The starting design is a 73-residue helical minibinder set against ALG13, a UDP-N-acetylglucosamine transferase subunit from Cyanidiaceae. Every structure and binding outcome described here is a computed prediction, not a measurement.

Target sequence: MDKRVLVTVGTTRFDALMHALENIEVLEVLRTAWACETLVVQHGSGCPPQRTCIELQGIRLEAFDYTDSLDEQQERADLIVSHAGAGSVLEALERAKPLVVVINETLMDNHQWELALALAQRNMLTATTCSGLAQALQEARGLERQPLPSPCRGVLAKVLLEER

Starting design: SLLSEEEKAELGEEQKEKYKESLEELREIKESGKKPKETYAKPLLNLYDIIKDVKGPEKAFQLMRDLKSDFNQ

Predicted complex (target, then binder):
Amino acid sequence: MDKRVLVTVGTTRFDALMHALENIEVLEVLRTAWACETLVVQHGSGCPPQRTCIELQGIRLEAFDYTDSLDEQQERADLIVSHAGAGSVLEALERAKPLVVVINETLMDNHQWELALALAQRNMLTATTCSGLAQALQEARGLERQPLPSPCRGVLAKVLLEER
Amino acid sequence: SLLSEEEKAELGEEQKEKYKESLEELREIKESGKKPKETYAKPLLNLYDIIKDVKGPEKAFQLMRDLKSDFNQ
């Protein structure tokens, strides 16, 4: 089976993460600790990482900007590396895959770091910045994580009735 | 309820309108079928952003997840 790592920033721009994926230290950890054969990158509205940087390290790059659904990519992934957007984080947690969340330090409102840190404190994911990415990837290998708790069902129906 | 009346009062007028619009969009997807099921993500994220500023990110995340579960089989 092809060992795959999915990196996603949704539809956002996260240039620092794309540049971090060109870093040999990061790529070496992906290759060794995660046995990465294919790196799948959704780069959103930014530019993808340089293909040659990645392929020289023996990793096949599959890059795209936008897709209607990440379902197949998430299901096939052996590791998900995600920006801290709440939607992307929720989708990744629902897959119960190893999850590393990379906080974009350039965001001024800091709301993304608040969610990522809260979930990391609950041992549901590993949170890092781009500068800490290689170390976080190494440390995340083999960790047993707390699963996403079951949702309360019927909340939407109740809310829609109450808001009539 | 997603927000209490006291919590709704903390919202600015633009946020109140987006809150109502997002719930109505979810109603159109879930109950009336006037919009495709695949379009639930945007109104859910809008609600997350509004609720986060009032209840904090963890509770908003849990509520977004609870709401999303009504669109999963």

The binder's fourth helix makes most of the contacts. Its F61 sits among the target's A86, V89, L90, L93, L115 and L119, with salt bridges on either side, from binder E58 to target R122 and from binder K68 to target E94. Binder residues 65 to 70 follow the target's loop from L148 to G154, hydrogen bonding to its backbone. The binder's L23, L26, L67 and F71 cover a greasy stretch of the target's last helix, comprising V155, L156 and V159, while the third helix reaches target A86 and H111.

The first variant, L26E/R65W, is predicted to destabilize the complex. In the binder's second helix, L26 rests against target L156, which the glutamate only grazes, and a charge is a poor partner for that hydrocarbon surface. W65 keeps the arginine's hydrogen bond to the backbone of target P149 and adds contact with E94. The lost leucine contact is a plausible cause, though the bulky tryptophan may contribute. The starting sequence remains the working design.

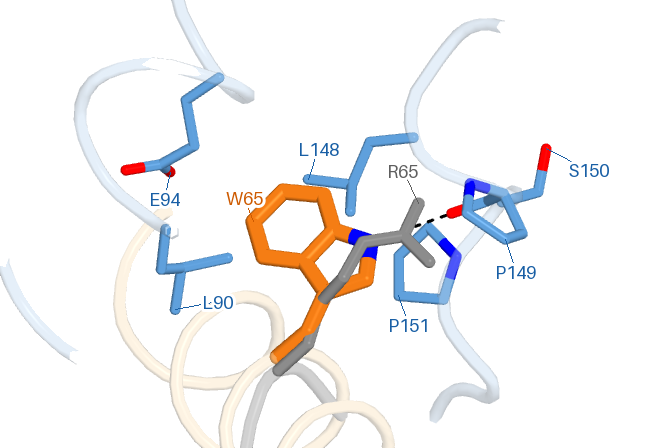
R65W beside target L90, E94 and L148 to P151, with the old side chain in gray, the new one in orange and target residues in blue. The close-ups each come from a single predicted structure, whose polar contacts are dashed; the description keeps to bonds found in a majority of the models.

A41M/K52R, both in the third helix, comes out ahead in the prediction. A41 has no steady contact with the target, whereas the longer methionine just brushes G87 and E91. R52 lies against target H111, as the lysine did. These small differences do not clearly explain the gain, and neither mutation can be credited alone. Both enter the working design.

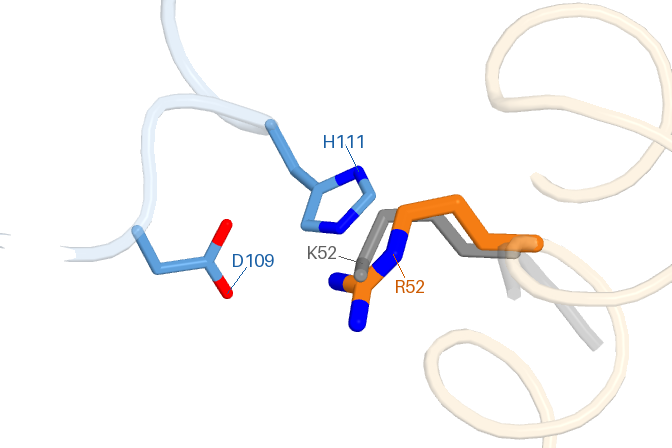
K52R with target D109 and H111.

With E58Q/L67Y, the prediction falls far behind the working design. Q58 still touches target A118, but the salt bridge to R122 becomes a neutral hydrogen bond. Y67 keeps the leucine's contacts with target V155 and L156 and extends to V159, while binder L45 loses target A86. Giving up the charge pair, or bringing a hydroxyl onto a nonpolar patch, could account for the drop. The variant is discarded.

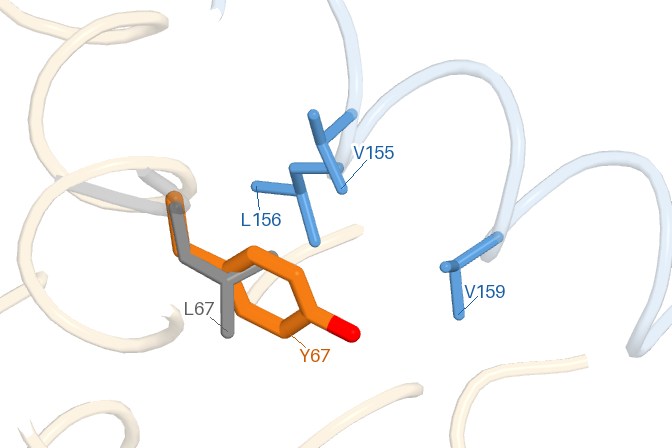
L67Y against target V155, L156 and V159.

Y48R/S69N is predicted to destabilize the complex severely. The binder's Y48 ring lies on target A86, a small nonpolar residue that arginine scarcely reaches. N69 stays against target P151 but lacks the backbone hydrogen bond that S69 makes to R153. Binder L23, L26 and L45 also lose hydrophobic contacts, which suggests that the disturbance spreads across the interface. Neither mutation is kept.

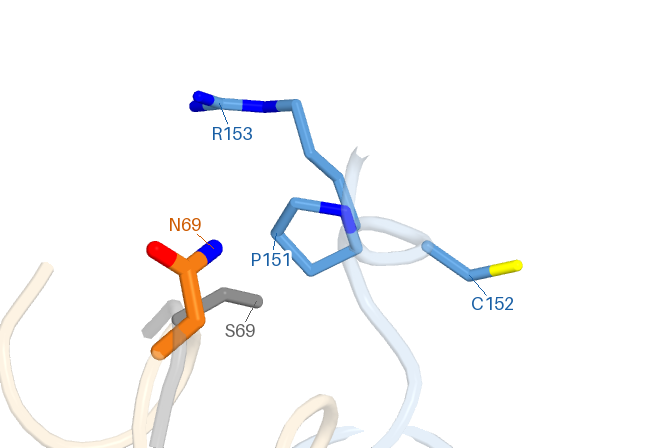
S69N beside target P151, C152 and R153.

The variant F61M/L67K comes out far behind, and the model cannot place it on the target with confidence, so its new contacts are unknown. Methionine lacks the broad ring with which F61 fills the target's hydrophobic pocket, and lysine puts a charge where L67 meets target V155 and L156. Either could plausibly unseat the fourth helix, and both are dropped.

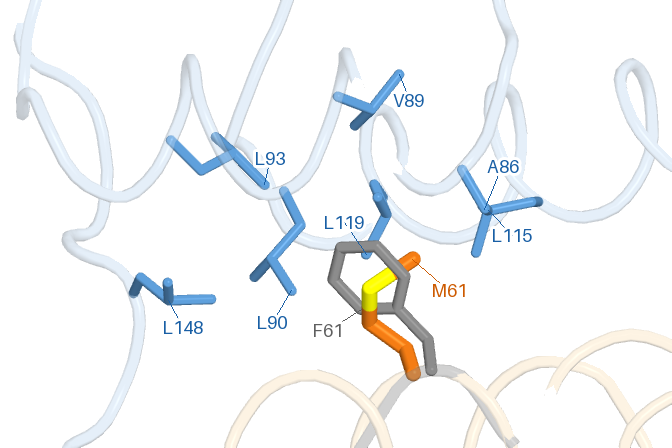
F61M laid onto the earlier design's pose, among target A86, V89, L90, L93, L115, L119 and L148.

L45H/R52H leaves the predicted stability about the same. H52 hydrogen bonds to target H111 and E114, where arginine simply leaned on H111, and binder D49 and D53 also engage H111. Meanwhile, H45 only skims target A86 and G87, replacing the leucine's firmer contact with A86. The changes may cancel, or these exposed hydrogen bonds may be worth little more than bonds to water. The working design stands.

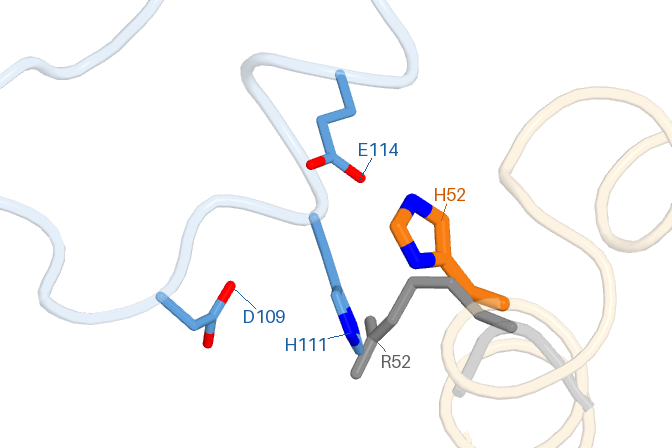
R52H with target D109, H111 and E114.

For R27K/F61Q, the model predicts strong destabilization and finds no reliable binding arrangement. In the working design, R27 touches target L160 and hydrogen bonds to its backbone. Lysine preserves the charge, but glutamine at binder position 61 offers a polar amide to a pocket lined with leucines. That mismatch is the likelier cause, although the two mutations are not separated, and the pair is set aside.

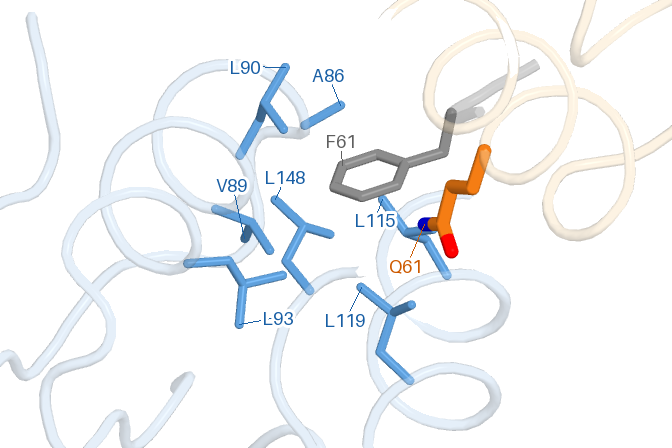
F61Q laid onto the earlier design's pose, surrounded by target A86, V89, L90, L93, L115, L119 and L148.

R27V/P57K comes out behind in the prediction. V27 touches target L156 and L160, but its side chain cannot make the arginine's hydrogen bond to the L160 backbone. Near the start of the fourth helix, K57 retains the proline's contacts with target E114 and L115 and adds A118. Elsewhere, binder L23 slips off target E163, and binder D70 no longer rests on L156. The cost may therefore lie around the target's last helix, and the working design keeps R27 and P57.

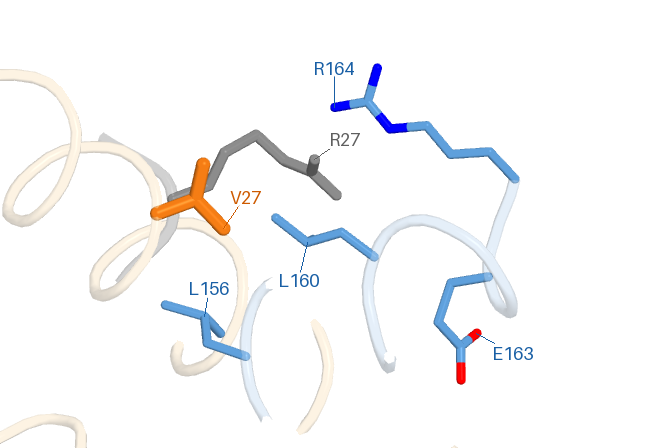
R27V near target L156, L160, E163 and R164.

R52Q/E58H makes no appreciable difference to the prediction. Q52 stays on target H111 and adds a hydrogen bond to it. H58 gives up the salt bridge to target R122 but hydrogen bonds to that residue and lies against it, still touching A118. A negative charge at binder position 58 thus appears replaceable, which shifts some suspicion in E58Q/L67Y toward the tyrosine. The variant is not adopted.

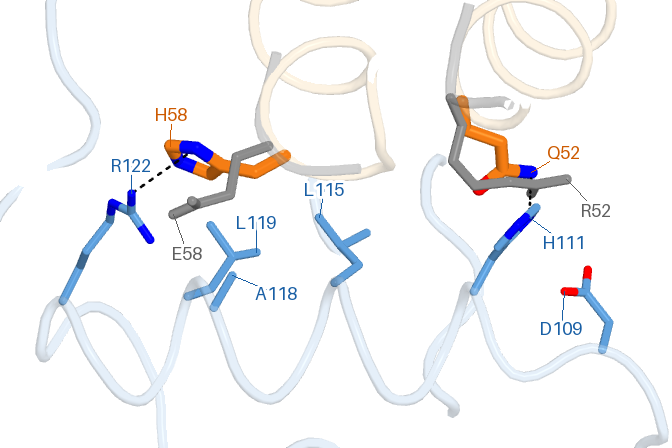
E58H and R52Q with target D109, H111, L115, A118, L119 and R122.

E58A/L67Q is predicted to destabilize the complex greatly, and its placement is too uncertain for contacts to be read. Alanine can neither pair with nor hydrogen bond to target R122 as E58 does. Glutamine removes the binder leucine's nonpolar cover from target V155 and L156. Every variant so far with a polar group at position 67 has fared badly, though each carried a second mutation. This one is also left behind.

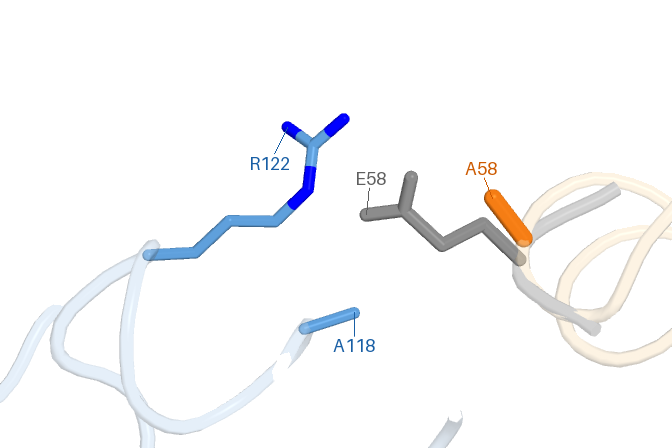
E58A laid onto the earlier design's pose, beside target A118 and R122.

The neighboring mutations R65H/D66N are predicted to stabilize the complex. H65 keeps the arginine's contacts with target L90, L148 and P151 but gives up P149, including the backbone hydrogen bond. N66, like the aspartate, hydrogen bonds to the backbone of target C152 and touches C152 and V155. Neither gains a contact, so the explanation is tentative: a compact ring and a neutral amide may be easier to bury against this largely nonpolar surface than two charged groups. Both join A41M/K52R in the working design.

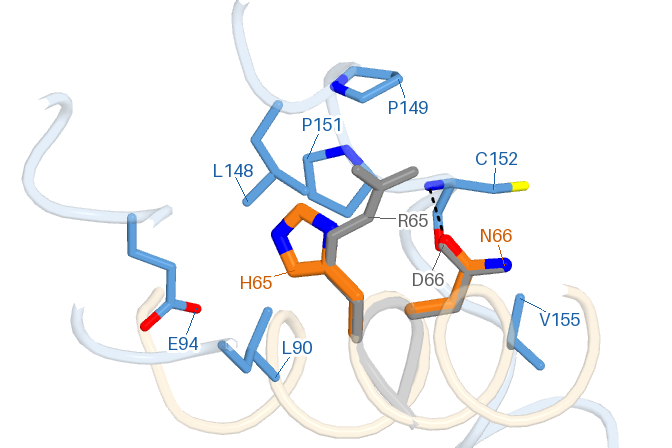
R65H and D66N with target L90, E94, L148, P149, P151, C152 and V155.

E17K/P57A comes out level with the updated working design in the prediction. Binder position 17, in the second helix, has no lasting target contact with either charge. A57 keeps the proline's contacts with target E114 and L115, and its backbone, now carrying the amide hydrogen that proline lacks, bonds to E114. Binder F61 also picks up target A86. These additions bring no clear advantage and are not carried forward.

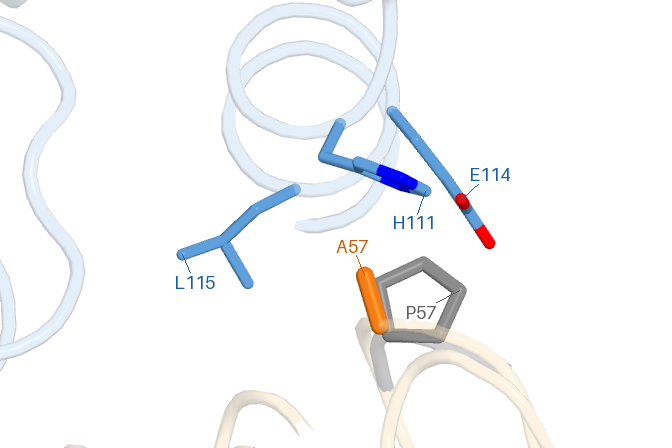
P57A beside target H111, E114 and L115.

Predicted stability is likewise essentially unchanged for L45I/P57A. The branched isoleucine touches target G87 in place of the leucine's A86, and A57 again forms its backbone hydrogen bond to target E114. Binder E58 settles against target R122, and F61 against A86. This edge of the interface seems to accept modest repacking, and the working design stays as it is.

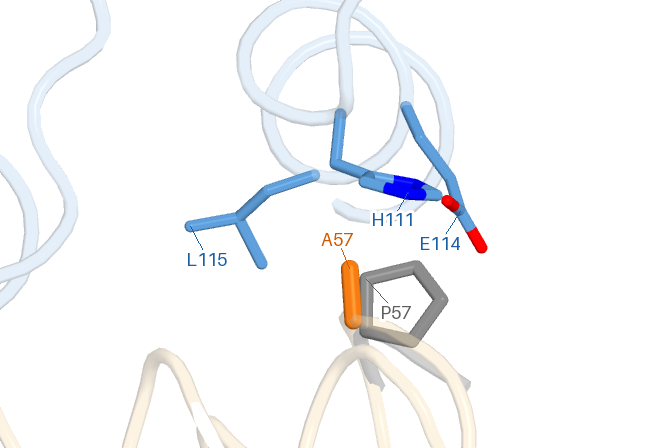
P57A with target H111, E114 and L115.

E13D/P57A comes out neither ahead nor behind in the prediction. Shortening the acid at binder position 13 affects no steady target contact, and A57 bonds to target E114 as before, with the same added contacts for binder E58 and F61. Seen beside different companion mutations, P57A looks consistently neutral. Proline is retained.

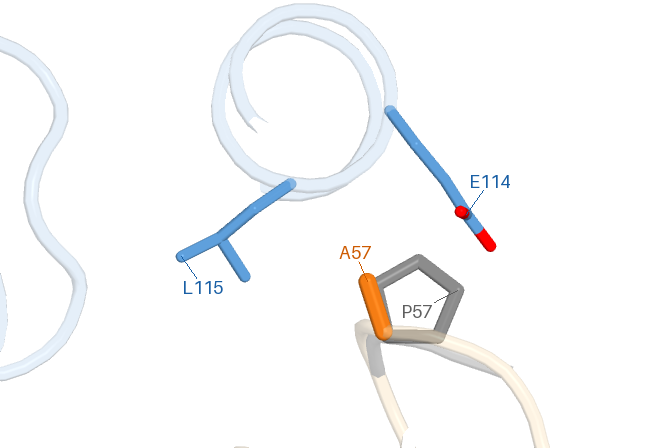
P57A next to target E114 and L115.

With L67F/F71V, the complex is predicted to be about as stable as before. F67 covers target V155 and L156 and, beyond the leucine's reach, V159, while the smaller V71 nearly lets go of the L156 that F71 touched. Binder L23 trades target V159 for L160, and binder S1 and Y19 meet target E163. One enlarged side chain may offset one reduced side chain. Phenylalanine reaches the same residues as tyrosine did, hinting that the hydroxyl, rather than the ring, was unwelcome, although the companion mutations differ. The working design is unchanged.

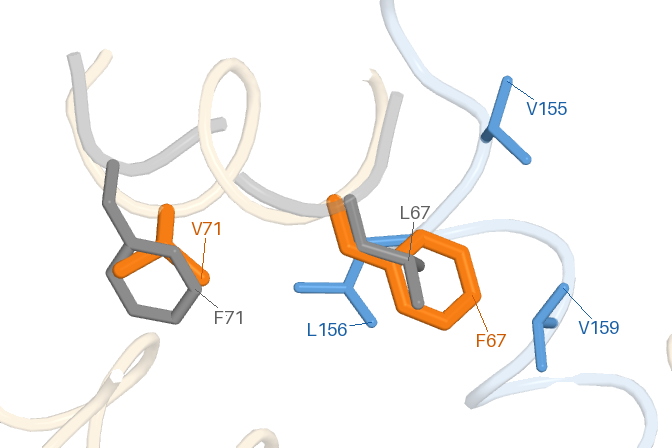
L67F against target V155, L156 and V159.

P57M/S69D has little net effect on the prediction. M57 touches target E114 and L115, as proline does. D69 stays on target P151 and replaces the serine's backbone hydrogen bond to R153 with a salt bridge. Against that, binder E58 loses target A118, F61 loses V89, and D70 loses its bond to the G154 backbone. Binder K37 and E38 also come near like charges on the target, R95 and D68. The new charge pair may merely balance these costs, and the variant is not kept.

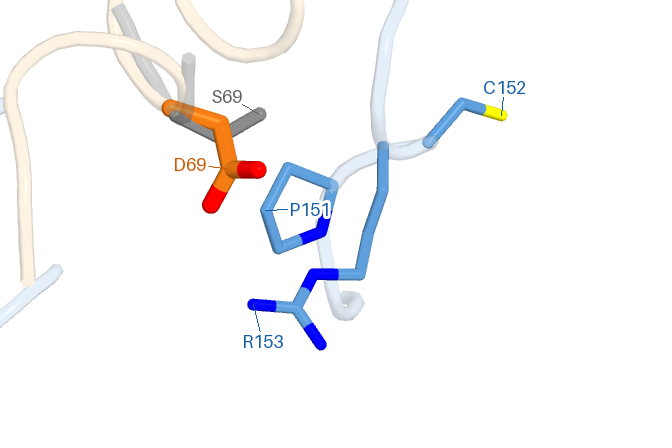
S69D beside target P151, C152 and R153.

The best design overall carries A41M/K52R/R65H/D66N. It comes out ahead of the starting design in the prediction, with a confidently modelled interface.

Final design: SLLSEEEKAELGEEQKEKYKESLEELREIKESGKKPKETYMKPLLNLYDIIRDVKGPEKAFQLMHNLKSDFNQ

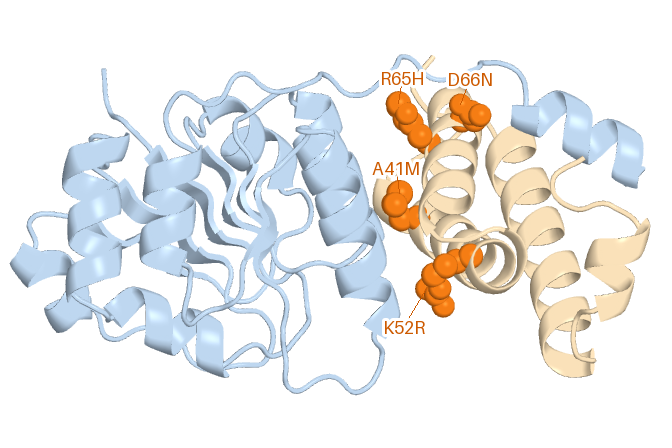
The final complex, with the target in pale blue, the binder in pale orange and side chains that differ from the start as orange spheres.

Against this target, the predictions favor a binder anchored on two hydrophobic surfaces. One is the pocket around target L90, L93, L115 and L119, filled by an aromatic F61, with M64 and Y48 nearby on target A86. The other is the stretch bearing target V155, L156 and V159, covered by nonpolar side chains at binder positions 23, 26, 67 and 71. Along the target's intervening loop, the predictions favor the compact, neutral pair H65 and N66, with S69 and D70 bonding to the target backbone. They also support keeping R27 for the backbone of target L160, and a partner for target R122, such as glutamate or histidine, at binder position 58.

The edges appear more forgiving. M41 and R52 are favored as a pair, but binder positions 45, 52 and 57 accept several side chains, and extra hydrogen bonds there bring no clear predicted gain. Since the mutations were made in pairs, single-position preferences remain inferences. The changes to avoid, by these predictions, are losing the ring at binder position 61 and placing charged or polar groups on the hydrophobic contacts at 26 and 67, or a charge at 48.